Substitutions at the interface of a nanobody and a DUF1670 protein

The target was a DUF1670 domain-containing protein from Bacillota: MNQVFRKHGAPGLYHDIGPSISHKAWIVSIYLEYKTYSEIARTTRHSTTSIKRYIMDFARVVLCIQKGLSLTETAHIAGISERLAREYAGLYLRYNTPEHAERLQDLITKASRNVAGQEQKGGLAVS

The starting binder was a nanobody: QVQLQESGGGLVQAGGSLRLSCAASGNTDSIEIMGWYRQAPGKEREFVAAITREGHTAYADSVKGRFTISRDNAKNTVYLQMNSLKPEDTAVYYCASELGTYWGQGTQVTVSS

A model of the two together, with the target as the first chain:
């Protein structure tokens, strides 16, 4: 039987050392490898709604890093734990390569539109 | 638990180069990401560059191609090589670990025209 995830390993099951990344970070990494939402949903047994939320949270972390925010500020703004924010930051640095630039730019663009929408609701961003 | 100490700042003419260093001490086994931020007078702090323990890097667009971050894990030290400096690079440069969980005191870089 061919091992579909042998090199990257799905979180948890057989390496018993505790995975070094969360299931959310794992899902985001699959997306950064140019998988579709449908492929990710089937593989990970997560809804496309949840996958899209994780990917948007990752993109917000990237925007916060680019704005120079601290880990604590980034986690607060993205609405996630500091541990997850650090995992997402690590993914950004790992995938900040020419090979992944198109997908990263798409995420950043989508996240920028979301932030702009929140500004129209009247919230003042931290300057 | 983690102390960060910057060095290498100073005054340099536009087009010149500087190399910043940041040595980490204390509980350094917990440090995965080290990096540099900067703050110019009257401006918000901005990201400059970061590097993971494995050597993956990211740069702000304003410095890409001119600045290079590197890391010596055995010395727990991160470096920022700054080339082709511009007056707009004038700022206090801060070393940070874990995207700002720990901060150094900052080192002044001044680029004269």
């Amino acid at each position: 039987m061919n091992q579909v995830f042998r090199k990257h390993g799905a979180p948890g099951l057989y390496h018993d050392i505790g995975p070094s990344i969360s299931h959310k970070a794992w899902i985001v990494s699959i997306y950064l490898e140019y998988k579709t939402y449908s492929e990710i949903a089937r593989t990970t047994r997560h809804s496309t709604t949840s996958i899209k939320r994780y990917i948007m949270d990752f993109a917000r972390v990237v925007l916060c890093i680019q704005k120079g925010l601290s880990l604590t500020e980034t986690a607060h703004i993205a609405g996630i734990s500091e541990r997850l924010a650090r995992e997402y930051a690590g993914l950004y640095l790992r995938y900040n390569t020419p090979e992944h630039a198109e997908r990263l730019q798409d995420l950043i663009t989508k996240a920028s539109r979301n932030v702009a929408g929140q500004e129209q609701k009247g919230g003042l961003a931290v300057s | 638990q983690v102390q960060l100490q910057e060095s290498g700042g100073g005054l340099v003419q536009a087009g010149g180069s500087l190399r910043l260093s940041c040595a980490a001490s204390g509980n350094t086994d917990s440090i995965e990401i080290m990096g540099w931020y900067r703050q110019a007078p009257g401006k918000e702090r901005e990201f400059v560059a970061a590097i993971t323990r494995e050597g993956h890097t990211a740069y702000a667009d304003s410095v890409k191609g001119r600045f290079t971050i590197s890391r010596d894990n055995a010395k727990n030290t991160v470096y920022l090589q700054m080339n082709s400096l511009k007056p707009e690079d004038t700022a206090v440069y801060y070393c940070a670990s874990e995207l700002g969980t720990y901060w150094g005191q900052g080192t002044q870089v001044t680029v004269s025209s």

The site comprised two largely helical stretches of the target, I65 to E73 and R86 to N96. The first met the binder's framework residues Y37 and F47 and its CDR3 residue L99. The second met all three CDRs, with CDR2 gathered around target L93. Numbering ran sequentially along each chain and followed no antibody scheme. Nothing was measured in a lab: every structure and outcome was a computed prediction. Each mutant was built on, and compared with, the best design so far, called the parent sequence.

The first mutant was I33R+E98A. Binder I33, in CDR1, had rested on target A89, and E98, in CDR3, had formed a salt bridge with target R86. The pair was expected to weaken the complex, and no reliable pose emerged. Removing an acid and adding a base near R86 may have been unfavorable.

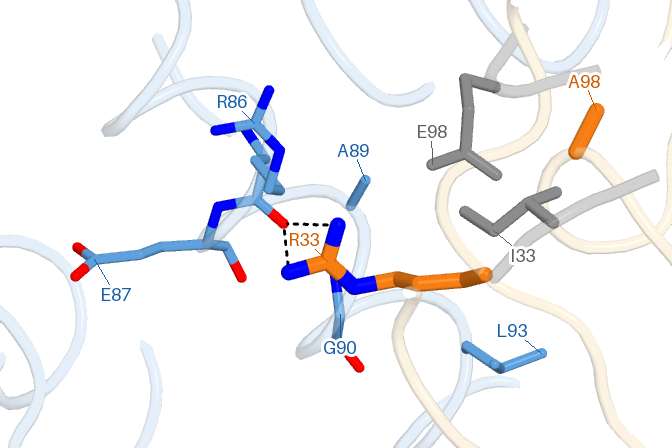
I33R+E98A near target R86, A89 and L93, with old side chains gray, new ones orange and target residues blue. These views use one predicted model apiece and draw its polar contacts as dashes; the text follows the consensus of the predictions, so the two can differ.

E98K+L99E changed the same salt-bridging glutamate and its neighbor L99, which had packed against target I65, L71 and A89 and shared a backbone hydrogen bond with L71. When these were applied, predicted binding weakened. The binder's placement was uncertain, but lysine plausibly repelled R86, and glutamate would suit a hydrophobic patch poorly.

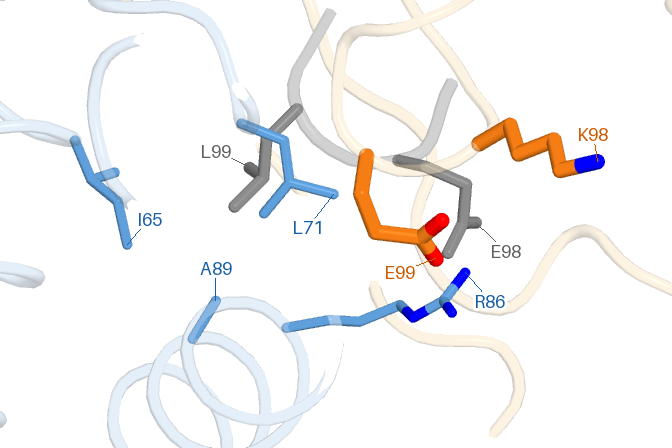
E98K+L99E laid onto the parent's pose, with target I65, L71, R86 and A89.

I33W+A50E enlarged the residue on target A89 and put a charge at CDR2 position 50, where alanine had grazed target L93. Put simply, the binder was predicted to stick less tightly. Its new contacts could not be trusted, though crowding or an acid beside leucine could have been responsible.

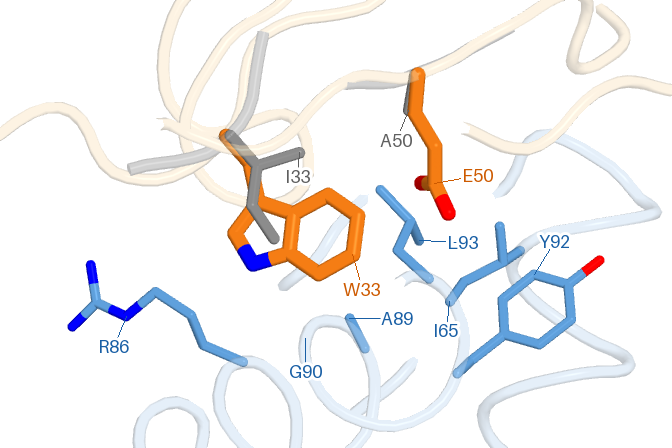
I33W+A50E laid onto the parent's pose, with target I65, A89, Y92 and L93.

I33P+A58I again replaced the contact with target A89, along with a CDR2 alanine that had lain against target Y92 and L93. A weaker complex was expected, and the model settled on no convincing arrangement. Proline may have distorted the end of CDR1, although its effect was not isolated.

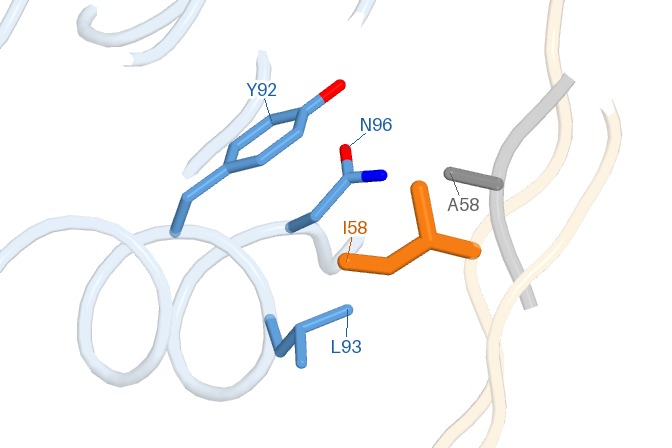
A58I beside target Y92, L93 and N96.

H56R+Y59G fell within CDR2, where H56 had packed against target L93 and R94 and Y59 had brushed target N96. With both applied, the modelled interaction weakened. No dependable pose was available to explain it. Arginine might have repelled R94, and glycine might have loosened the strand.

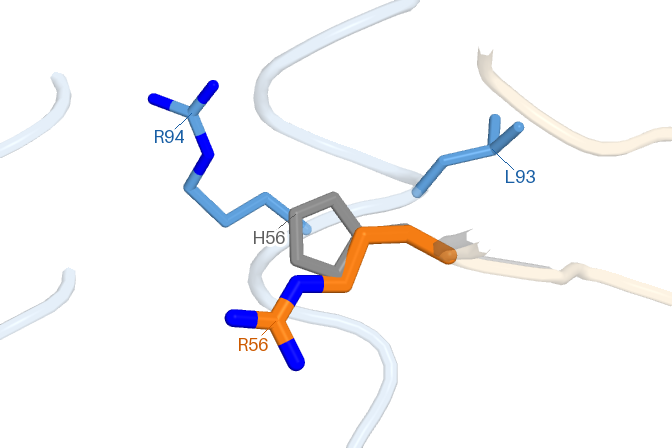
H56R laid onto the parent's pose, with target L93 and R94.

H56N+T57R exchanged that histidine for a smaller amide and replaced binder T57, which had lightly touched target L93 and N96. In short, the predicted grip was looser. The geometry remained unresolved, but losing the ring that lay across L93 and R94 was one possible cause.

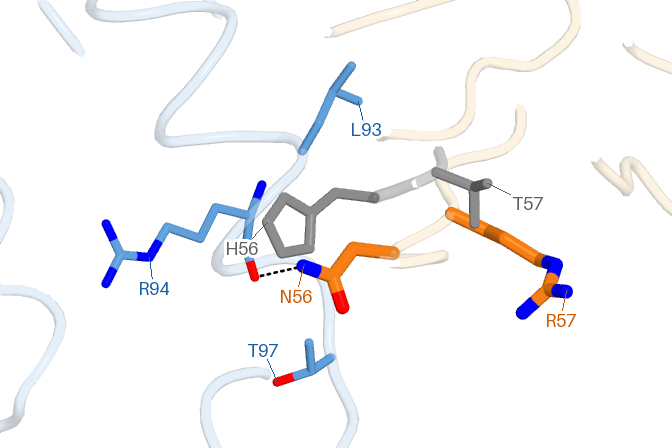
H56N+T57R near target L93, R94 and T97.

H56R+A58E put charges at two positions that together had covered target Y92, L93 and R94. This pair was expected to weaken the complex, so the starting design remained the parent sequence. No clear binding mode emerged. Charged groups were probably costly to bury against Y92 and L93.

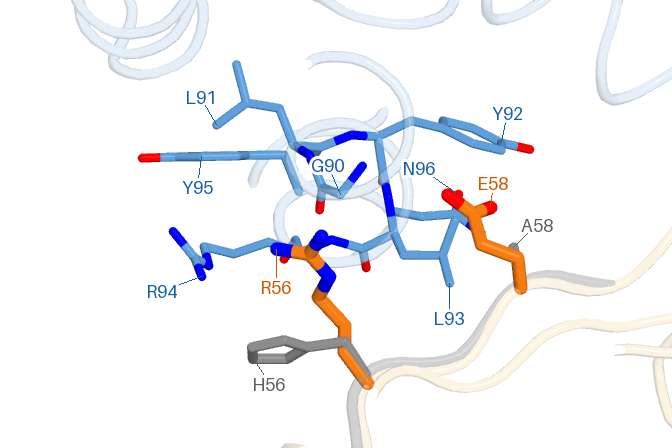
H56R+A58E laid onto the parent's pose, with target residues G90 through N96.

T52N+T57H replaced two CDR2 threonines, the first packed against target L93 and the second only skimming L93 and N96. When they were applied, predicted binding strengthened greatly, and this mutant became the parent sequence. H57 made a hydrogen bond through its backbone to target N96, while N52 only grazed L93 and binder L99 lost its packing on target A89. A better-seated CDR2 may have outweighed those losses, but neither substitution could be credited alone.

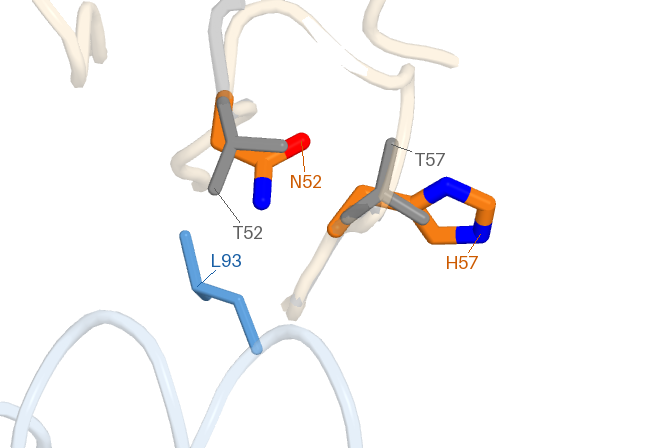
T52N+T57H beside target L93.

H56W+A58V enlarged both the ring on target L93 and R94 and the alanine that now rested on target Y92. Put simply, the binder was predicted to stick far less tightly. Yet W56 kept both partners, and V58 reached Y92, L93 and N96, so the contacts did not explain the loss.

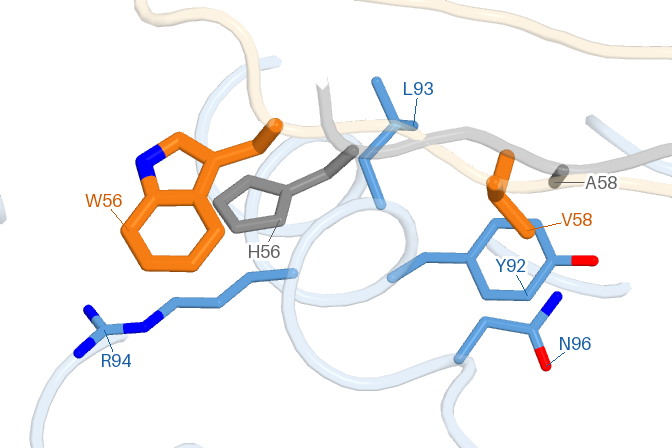
H56W+A58V with target Y92, L93, R94 and N96.

A58I+E98D replaced the alanine on target Y92 and shortened E98, which by then made only glancing contact with target L71 and R86. The pair was expected to strengthen the complex and was carried forward. I58 packed against target Y92, L93 and N96, binder N52 settled onto L93, and D98 merely brushed L71. Fuller packing by CDR2 was a plausible reason. It also suggested that the earlier loss with A58I arose from the accompanying proline or the different parent sequence.

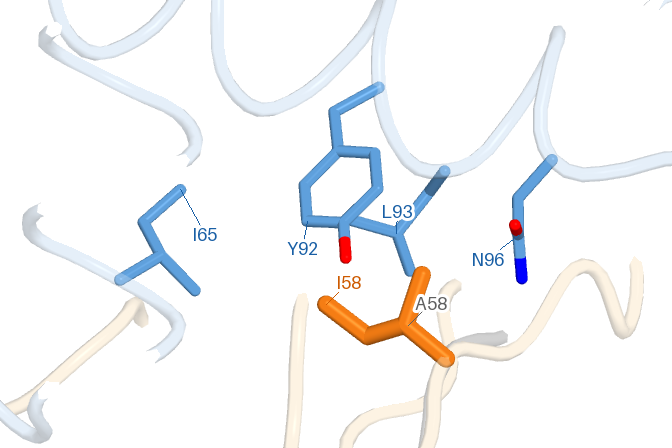
A58I among target I65, Y92, L93 and N96.

E32D+A50F shortened a CDR1 acid with no steady target contact and put a ring where A50 had grazed target L93. With these applied, the modelled interaction strengthened, and both joined the parent sequence. D32 still lacked a steady partner, and F50 hardly met L93. Elsewhere, binder I33 regained its packing on target A89, and Y37 gained a hydrogen bond to the backbone of target L69, so the benefit may have been indirect.

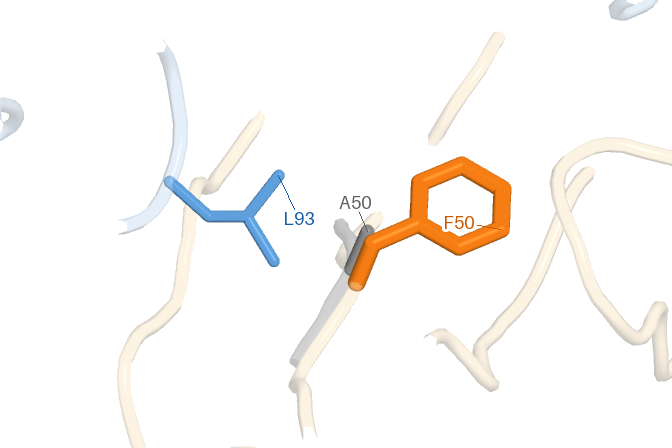
A50F beside target L93.

N52Y+I58M changed two residues that had both lain on target L93, with I58 also covering Y92 and N96. In short, the predicted grip became far looser, with no trustworthy pose. Tyrosine may have been too bulky, or flexible methionine may have fitted less well than branched isoleucine.

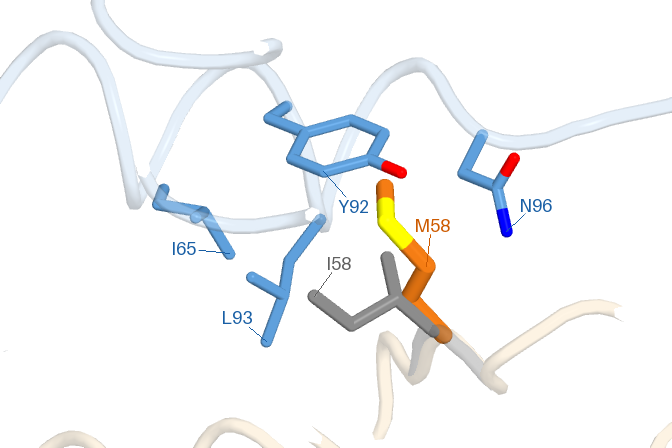
I58M laid onto the parent's pose, with target I65, Y92, L93 and N96.

I33L+I58Y replaced one isoleucine now resting on target A89 and L93 and another on Y92, L93 and N96. A much weaker complex was expected, and the binder could not be placed reliably. Tyrosine perhaps overfilled the space at 58, though leucine's different branching at 33 could also have mattered.

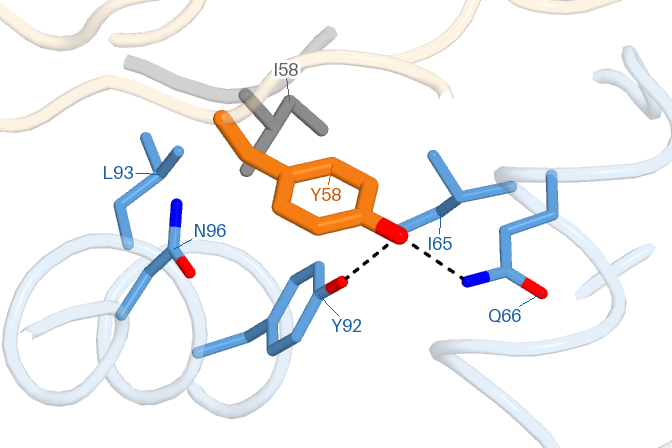
I58Y near target I65, Q66, Y92, L93 and N96.

I33A+L99S trimmed two hydrophobic side chains, one on target A89 and L93 and the other on target I65 and L71. When both were applied, predicted binding weakened sharply. No firm pose remained, probably because nonpolar surface had been withdrawn from both halves of the site.

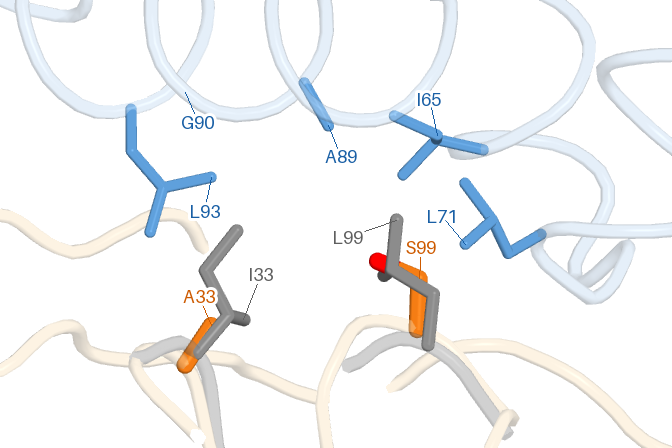
I33A+L99S laid onto the parent's pose, with target I65, L71, A89 and L93.

L99Y+T101A altered CDR3, where L99 had combined packing on target I65 and L71 with its backbone hydrogen bond, and T101 had skimmed target L71 and R86. Put simply, the binder was predicted to hold far less tightly. Y99 packed against I65, L71 and A89 but lacked the hydrogen bond, A101 had no steady contact, and binder I33 lost its packing on A89. The larger ring may have pushed the two backbones out of alignment.

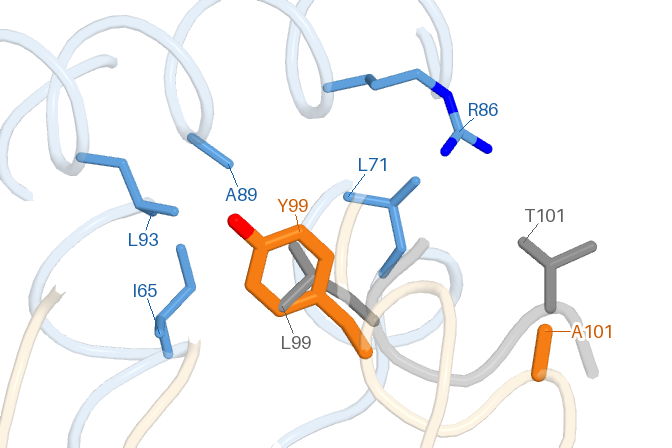
L99Y+T101A with target I65, L71, R86, A89 and L93.

H56I+H57Y replaced the histidine lying on target L93 and R94 and the one bonded to target N96. The pair was expected to weaken the complex greatly. I56 kept both partners and binder F50 gained packing on target I65, but Y57 only brushed L93 and made no bond to N96. Losing that bond may have contributed, as may losing histidine at 56.

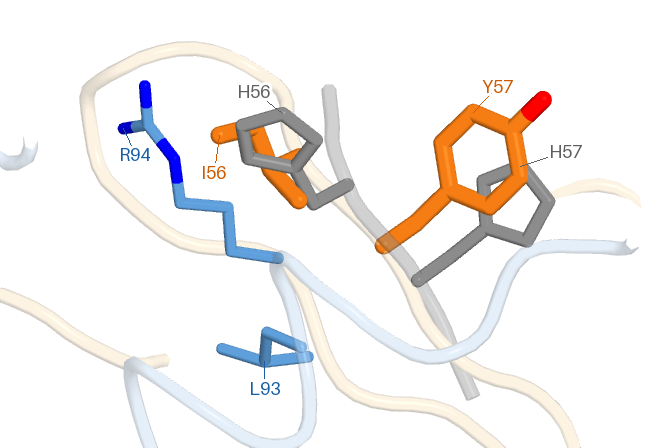
H56I+H57Y beside target L93 and R94.

The best design overall carried E32D+A50F+T52N+T57H+A58I+E98D: QVQLQESGGGLVQAGGSLRLSCAASGNTDSIDIMGWYRQAPGKEREFVAFINREGHHIYADSVKGRFTISRDNAKNTVYLQMNSLKPEDTAVYYCASDLGTYWGQGTQVTVSS

Its interface was modelled with confidence, and its predicted binding was far better than at the start. It also showed contacts from unchanged residues: binder R45 formed a salt bridge with target E73 and a hydrogen bond to the backbone of G68, and binder E54 formed a salt bridge with target R94.

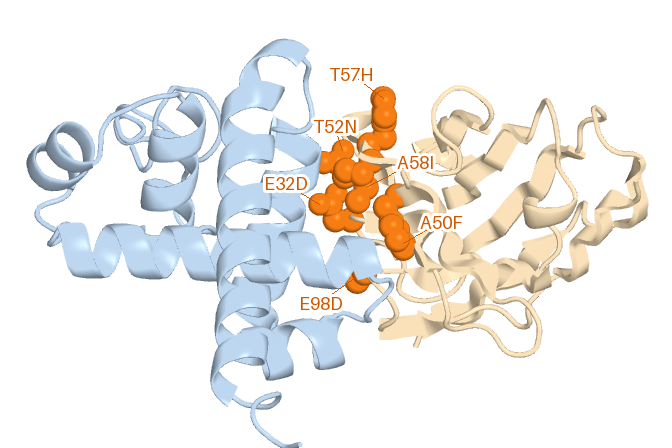
The whole final complex, with the target pale blue, the binder pale orange and the side chains that differ from the start as orange spheres.

Because substitutions came in pairs, the preferences of single positions remained inferences. Around target A89, Y92 and L93, the predictions favored closely fitted side chains on the binder: isoleucine at 33 and 58, a compact asparagine at 52, and histidine at 56, with room for phenylalanine at 50. Every mutant that replaced I33 or H56 fared worse. They also favored histidine at 57, with its backbone bonded to target N96, and leucine at 99, packed on target I65 and L71 with its backbone hydrogen bond intact. Framework Y37, R45 and F47 completed the interface but were never varied. An acid at 98 stayed in every improved design, although its salt bridge was dispensable. The predictions argued against new charges on the hydrophobic patches, bases near target R86 or R94, and large aromatic rings at binder positions 52, 56, 58 and 99.